Side-chain changes in a nanobody designed against a DUF4065 protein

The target is a DUF4065 domain-containing protein from Hyphomicrobiales: MYDARAVSNFFINRSIATARPITAMTLLKILYFAHAWYLVKYGFPLVAQHFEAWQHGPVNRVVYEQIKGLGSKPVSRKLVSFSAKECAFVETKSEFSEEICEFLSNIFDYYSQFHAFKLSDLTHIEGSPWDKIWSLAEQRAVPGMIIPNDTIKKWFEEGGALHEAGGTKT

The starting nanobody, numbered sequentially rather than by an antibody scheme: EVQLVESGGGLVQPGGSLRLSCAASGGTVSAFVVGWFRQAPGKEREFVAAILASLGLTAYADSVKGRFTISADNSKNTAYLQMNSLKPEDTAVYYCAKQEGSGWVDWGQGTLVTVSS

Computed backbone of the complex, before any changes:
């Protein structure tokens, strides 16, 4: 498992390096799809922090708190955490193996081609992990609106995410 | 370059409270990381707390967690260090500074806090 901010910084770096600007909404959704496909491929979570069901789809709160307020502007500033060693807020980094770098790059390259609204719509498909939590919350309180990792893994393993993508490559 | 001015130091009894202020000019206090450091006689300057108010991020040294609270007020362009349950070992000159990269710049002049009966 990695810090969600470190994985987000990987995507921000690739956005800059490939000249493919992404919005805050796009970043949040790409992070969700990366987490979901990582669960399928490796059997355990990519990021340590939870995803929550918000109006426009799954959100990682830790990442959201550092990119909120950008509106439709591109995300270019790196996310930070406090380093006890350096006694300062520093860019959150992680060591990614060549295999994990390739995985994350492929996720970014595929999903960054879609408009943010399309990515949001993909997460809203009937029966999706987001939809299950959102629909349940209409009937009773759901603590934290947390989307369970097992719910995400099952949906993506069963091919649910590919129904409305318009492309089948991931 | 910003200018940072500490105030609010003084003499306080053990178990008492004190609020330090770090007034900023030449920059907006929420736009950069403000840190508090302290230096006791004969000791190295040590980290106390930091805030990046625009992102709601705070950090504390282990020795002050649960006793000290860092905050900022944009309308006054000032960061605060609320110090509760003060101990004699909290006696030091307290400084505020701005983070630049992984380092600290634009240090204030310091304000003396003495915790003694």
């Amino acid at each position: 498992m990695y810090d969600a901010r470190a994985v987000s910084n990987f995507f921000i770096n690739r956005s800059i390096a490939t000249a493919r600007p992404i919005t805050a909404m796009t970043l949040l959704k790409i992070l969700y799809f990366a987490h979901a496909w990582y669960l399928v491929k490796y059997g355990f979570p990519l990021v340590a922090q939870h995803f929550e069901a918000w109006q426009h789809g799954p959100v990682n709160r830790v990442v959201y708190e550092q990119i909120k307020g950008l509106g439709s502007k591109p995300v270019s500033r790196k996310l930070v955490s406090f380093s006890a060693k350096e006694c300062a807020f520093v860019e959150t980094k992680s060591e990614f193996s060549e295999e994990i770098c390739e995985f994350l790059s492929n996720i970014f390259d595929y999903y960054s081609q879609f408009h943010a609204f399309k990515l949001s719509d993909l997460t809203h498909i009937e029966g999706s992990p987001w939809d299950k939590i959102w629909s349940l919350a209409e009937q009773r309180a759901v603590p934290g609106m947390i989307i369970p990792n097992d719910t995400i893994k099952k949906w993506f393993e069963e091919g649910g995410a590919l129904h409305e993508a318009g492309g089948t490559k991931t | 370059e910003v200018q940072l001015v500490e105030s609010g130091g003084g003499l306080v009894q053990p178990g008492g409270s004190l609020r330090l202020s770090c007034a900023a000019s030449g920059g907006t206090v929420s736009a950069f990381v403000v840190g508090w450091f302290r230096q006791a006689p004969g000791k190295e300057r040590e980290f106390v707390a930091a805030i990046l108010a625009s992102l709601g991020l705070t950090a504390y040294a282990d020795s002050v967690k649960g006793r000290f609270t860092i905050s900022a007020d944009n309308s006054k362009n000032t960061a605060y260090l609320q110090m509760n349950s003060l101990k004699p070992e909290d006696t030091a000159v307290y400084y505020c500074a701005k983070q630049e990269g992984s380092g600290w710049v634009d240090w204030g002049q310091g304000t003396l806090v003495t915790v003694s009966s």

Every structure here, and every verdict on how a change affects binding, is computed rather than measured.

Mutant 1. Leu55Met/Leu57Gln, in CDR2, is predicted to strengthen binding greatly. Leu55 rested against the target's Arg77, while the longer, flexible Met55 also reaches its Gln66 and Leu79. Gln57 keeps the old leucine's contact with target Phe89 and adds a hydrogen bond to target Gln66. Elsewhere in the binder, Ser54 gains a hydrogen bond to target Arg77, and Trp104 loses touch with target Ala88. Either change or both may explain the gain, and this mutant becomes the template, the design on which further changes are made.

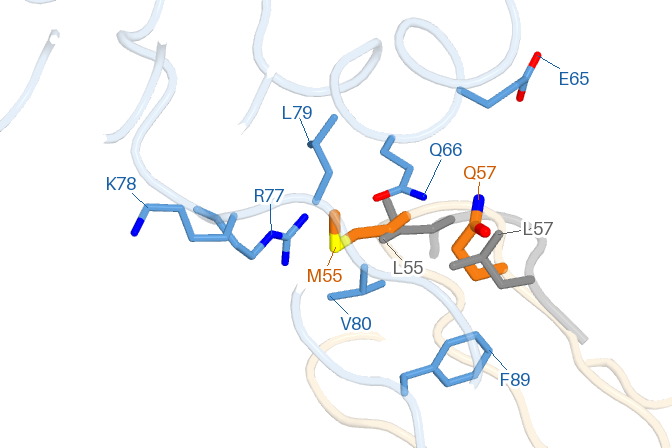
Leu55Met/Leu57Gln, with old side chains in gray, new ones in orange, and target residues including Gln66, Arg77, Leu79 and Phe89 in blue. Each close-up shows one of several predicted models, with close polar atoms joined by dashes; only those that persist from model to model count as bonds in the text.

Mutant 2. With Leu52Glu/Ser102Val, the nanobody is less likely to bind, by the model. Leu52 in CDR2 grazed the target's Val80 and Phe89, and Ser102 in CDR3 hydrogen-bonded to its Glu86. Neither replacement holds a lasting contact. A charge probably suits that nonpolar patch poorly, and valine has no hydroxyl to offer Glu86. The template stays.

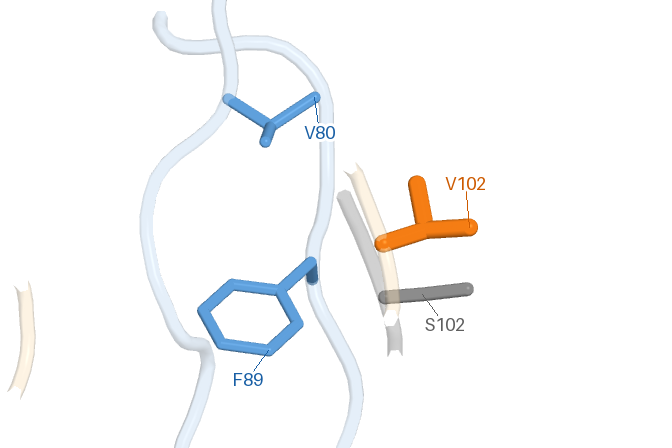
Ser102Val, with the template laid onto the mutant's pose and target Val80 and Phe89 drawn.

Mutant 3. Ala53Ser leaves predicted binding about the same. Neither side chain at this CDR2 position engages the target steadily, so the added hydroxyl seems to find no partner there. The template keeps alanine.

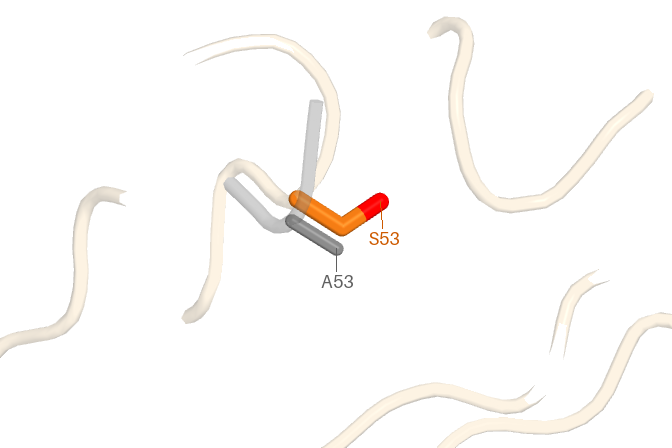
Ala53Ser, with no target residue near enough to draw.

Mutant 4. Ser102Asn/Trp104Arg, in CDR3, is predicted to weaken binding sharply. In the template, Ser102 hydrogen-bonds to target Glu86, and Trp104 to the backbone of target Cys87. The mutant cannot be placed reliably on the target, so its contacts are unknown. Both new side chains can donate hydrogen bonds, but perhaps not with the geometry needed here. Neither is kept.

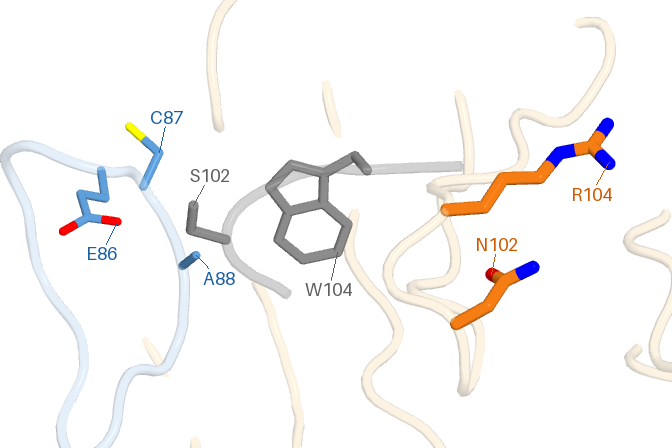
Ser102Asn/Trp104Arg laid onto the template's pose, beside target Glu86, Cys87 and Ala88.

Mutant 5. Ile51Thr/Gln99Phe makes binding far less likely, by the model, and is dropped. Ile51 in CDR2 only brushed target Phe89, whereas Gln99 in CDR3 lay against target Ala88 and Phe89 and hydrogen-bonded to the latter's backbone. No dependable complex emerges for the mutant. A phenyl ring cannot supply that bond, which is a plausible cause, although Thr51 may contribute.

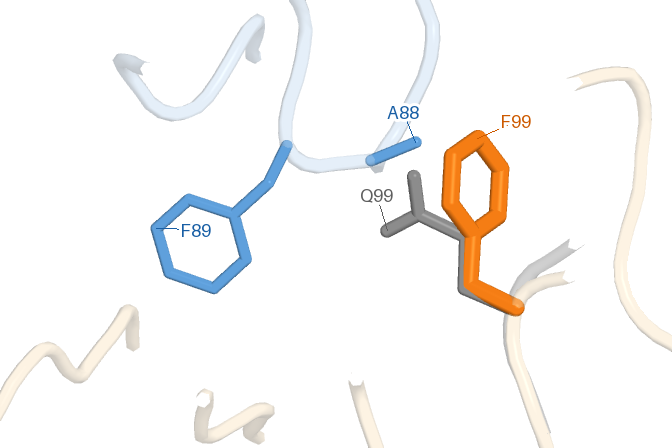
Gln99Phe superimposed on the template's pose, with target Ala88 and Phe89.

Mutant 6. For Gln57Ser, the prediction is weaker binding. Serine retains the hydrogen bond to target Gln66 and the contact with target Phe89, but no longer nestles against Gln66. The binder's Ser54 also loses its bond to target Arg77, while its framework Phe37 gains a contact with target Cys87. Glutamine's length appears to matter along with its polar tip, and it remains in the template.

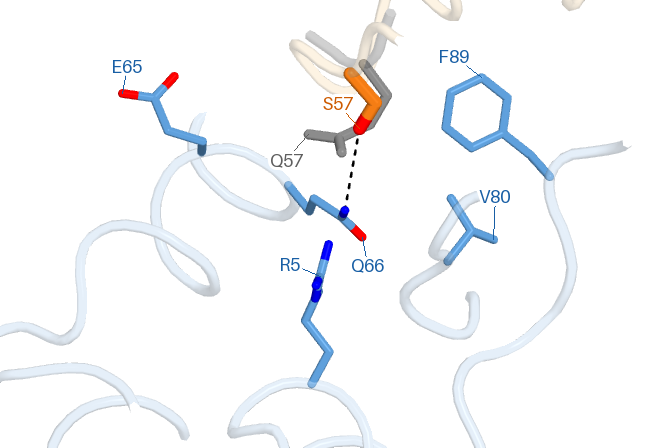
Gln57Ser among target Arg5, Glu65, Gln66, Val80 and Phe89.

Mutant 7. Ser102Lys/Trp104Leu gives a nanobody that is much less likely to bind, by the model. Lysine might in principle pair with target Glu86, the serine's former partner, but leucine's side chain cannot replace the tryptophan's hydrogen bond to target Cys87. The mutant's placement is too uncertain to show what either residue does, and the template is unchanged.

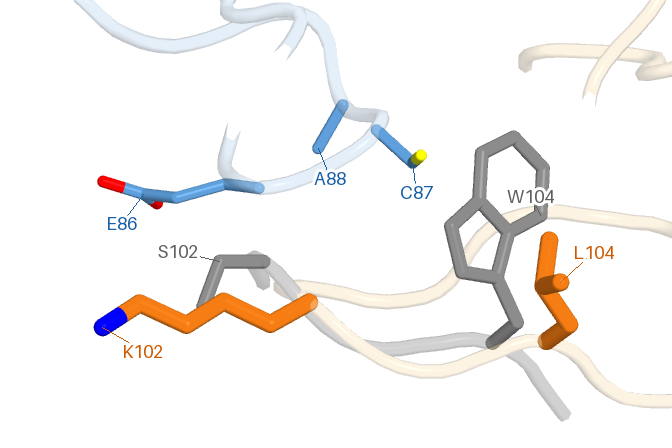
Ser102Lys/Trp104Leu with target Glu86, Cys87 and Ala88.

Mutant 8. Val33Trp/Gln99Met weakens predicted binding severely. Val33 in CDR1 and Gln99 in CDR3 both touched target Phe89, and the model finds no convincing arrangement for the mutant. Tryptophan may crowd the target's ring, while methionine approximates glutamine's size without its hydrogen-bonding amide. Both changes are discarded.

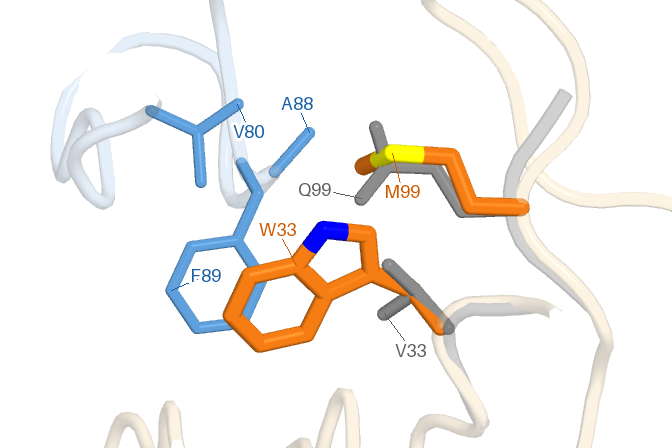
Val33Trp/Gln99Met laid onto the template's pose, near target Val80, Ala88 and Phe89.

Mutant 9. Val33Ala makes the nanobody more likely to bind, by the model. The smaller CDR1 side chain still meets target Phe89, and the binder's Leu52, which previously only skimmed that residue, now settles against it. Trimming the valine may let the surrounding side chains close more snugly around the ring. This mutant becomes the template.

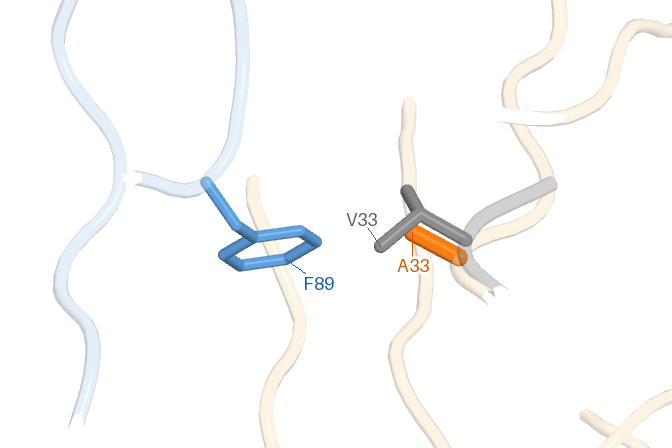
Val33Ala beside target Phe89.

Mutant 10. Leu52Phe/Gly56Ser, in CDR2, has little effect on predicted binding. Phe52 leans on target Phe89 as the leucine did. Gly56 hardly reached target Glu65, whereas Ser56 lies against it and hydrogen-bonds to its backbone. The contacts do not explain why this extra bond brings no net gain, and the pair is not carried forward.

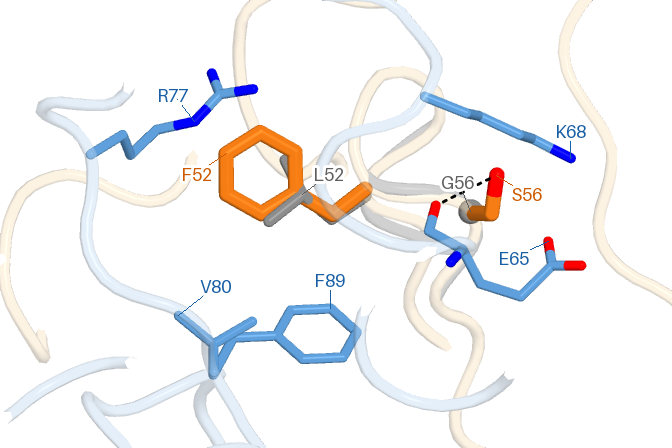
Leu52Phe/Gly56Ser with target residues including Glu65, Val80 and Phe89.

Mutant 11. With Ala59Val/Gln99Ile, binding is predicted to be far weaker. Ala59 in CDR2 fitted against the target's Phe82 and Phe89, where valine may be too bulky. Isoleucine, for its part, lacks the amide that linked Gln99 to the target backbone. The mutant has no trustworthy structure on the target to test either idea, and the template stands.

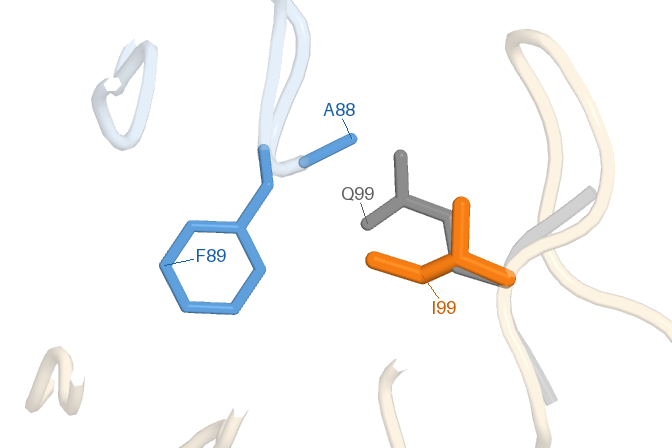
Gln99Ile overlaid on the template's pose, with target Ala88 and Phe89.

Mutant 12. Trp104Pro leaves the nanobody far less likely to bind, by the model. The hydrogen bond to the backbone of target Cys87 disappears, and proline makes only glancing contact with target Glu86 and Cys87. This single change shows that the position matters in its own right, though proline could act by bending CDR3 as well as by removing the indole donor. Tryptophan is retained.

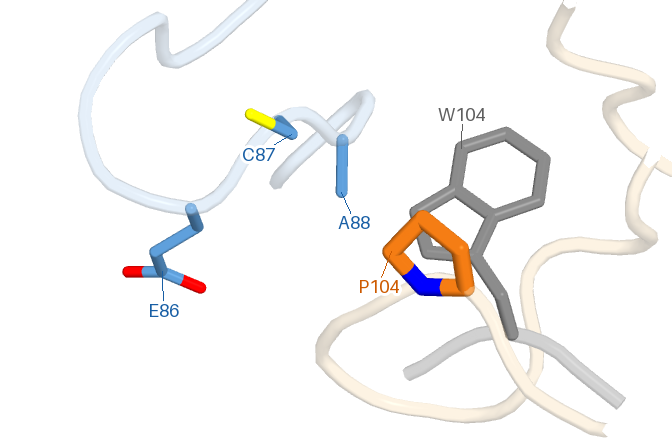
Trp104Pro next to target Glu86, Cys87 and Ala88.

Mutant 13. Ala50Tyr/Ser54His, in CDR2, is predicted to weaken binding greatly and is set aside. Ala50 sat against target Phe89, and Ser54 hydrogen-bonded to target Arg77. How the mutant would sit is unresolved. Tyrosine probably overfills a space suited to a methyl group, and histidine may also fit poorly beside the arginine.

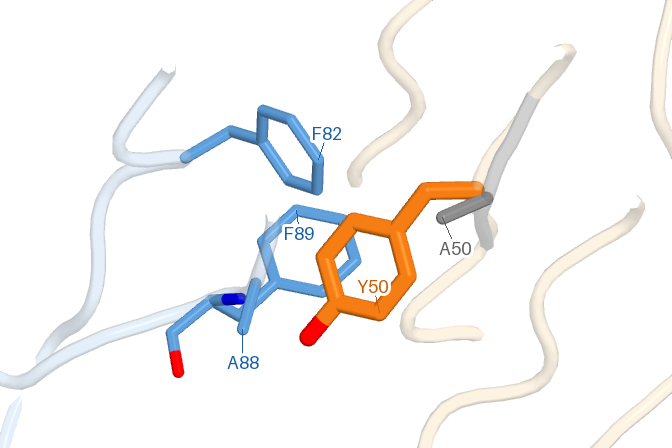
Ala50Tyr laid onto the template's pose, with target Phe82, Ala88 and Phe89.

Mutant 14. Ala33Ile/Gln99Val makes binding much less likely, by the model. Both original residues contacted target Phe89, and the mutant yields no credible binding geometry. Isoleucine puts bulk back where trimming helped, while valine is shorter than glutamine and cannot reproduce its bond to the target backbone. Either could be responsible, and neither enters the template.

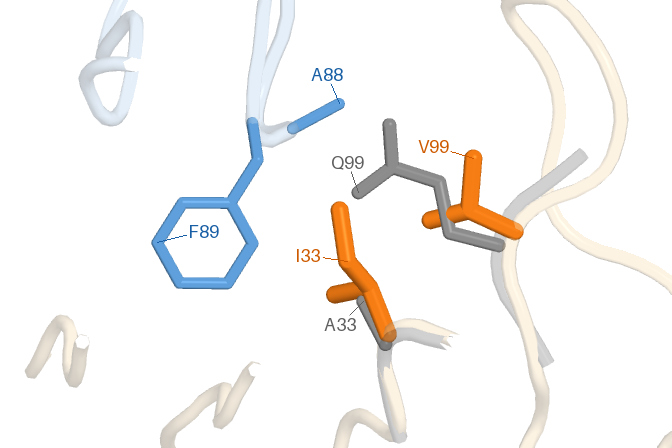
Ala33Ile/Gln99Val superimposed on the template's pose, beside target Ala88 and Phe89.

Mutant 15. Gly56Asn/Gly103Thr is predicted to strengthen binding. In CDR2, Asn56 turns a faint contact with target Glu65 into a hydrogen bond to its backbone. Position 103 in CDR3 has no persistent target contact before or after. The new bond is a tempting explanation, but a similar one gave no net benefit in mutant 10, and replacing glycines may also steady the loops. Both changes join the template.

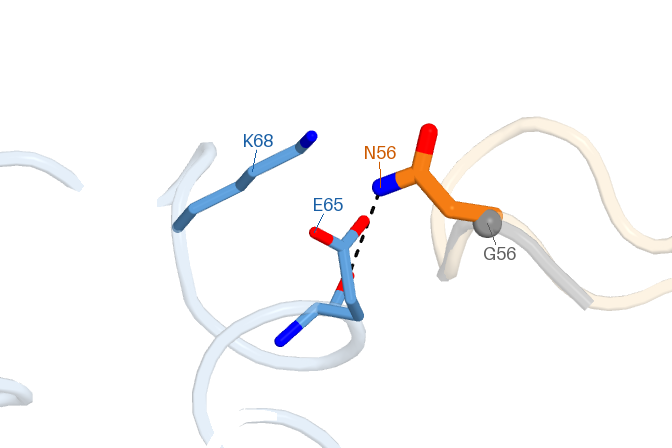
Gly56Asn with target Glu65 and Lys68.

Mutant 16. Met55Leu/Asn56Gly, which restores two starting residues in CDR2, is less likely to bind, by the model. Leu55 still touches the target's Gln66 and Arg77 but trades its Leu79 for Val80, and Gly56 gives up the bond to target Glu65. Since Thr103 is still present, at least one of Met55 and Asn56 appears to contribute. The template keeps both.

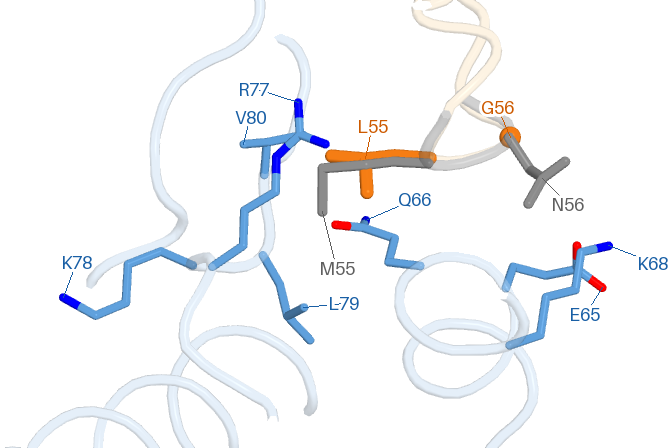
Met55Leu/Asn56Gly with target residues including Glu65, Gln66, Arg77, Leu79 and Val80.

Mutant 17. After Ser54Gly/Thr58Ile, in CDR2, predicted binding is essentially unchanged. Gly54 hydrogen-bonds to target Arg77 through its own backbone, suggesting that the serine hydroxyl is dispensable. Ile58, like the threonine, scarcely meets target Phe89. The pair is not adopted.

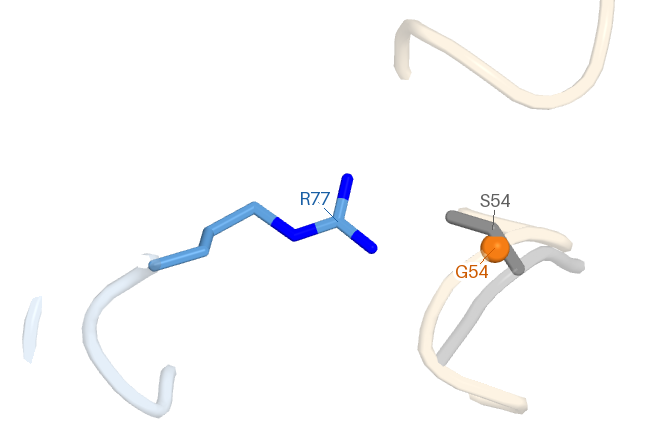
Ser54Gly beside target Arg77.

The best design overall is mutant 15, which carries Val33Ala/Leu55Met/Gly56Asn/Leu57Gln/Gly103Thr. By the model, it is far more likely to bind than the starting nanobody, and its interface is predicted with confidence.

Its sequence is: EVQLVESGGGLVQPGGSLRLSCAASGGTVSAFAVGWFRQAPGKEREFVAAILASMNQTAYADSVKGRFTISADNSKNTAYLQMNSLKPEDTAVYYCAKQEGSTWVDWGQGTLVTVSS

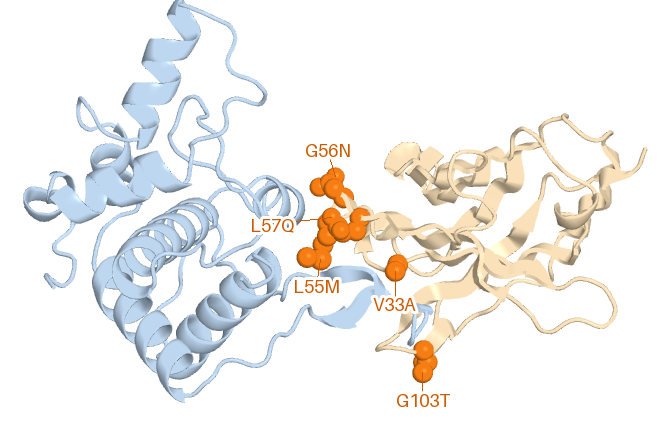
The whole final complex, with the target pale blue, the binder pale orange, and side chains that differ from the start as orange spheres.

Against this target, the predictions favor a close fit around its Phe89, formed by the binder's Ala33, Ala50, Leu52, Gln57, Ala59 and Gln99, with framework Phe47 covering target Phe82 and Cys87. Alanine is preferred to valine at binder position 33. Every mutant that enlarges position 33, 50 or 59 fares much worse, although each also carries a second change.

They also favor side chains that hydrogen-bond to the target's backbone: Gln99 to target Phe89, Trp104 to target Cys87 and, less certainly, Asn56 to target Glu65. Along the target's Gln66, Arg77 and Leu79, long side chains do best, with a flexible, nonpolar methionine at binder position 55 and a polar glutamine at 57.

The changes to avoid, on these predictions, are shortening Gln57 to serine and replacing Trp104. Paired changes further argue against nonpolar substitutes for Gln99, extra bulk at the alanines around target Phe89, and combining a negative charge at binder position 52 with loss of the Ser102 hydroxyl.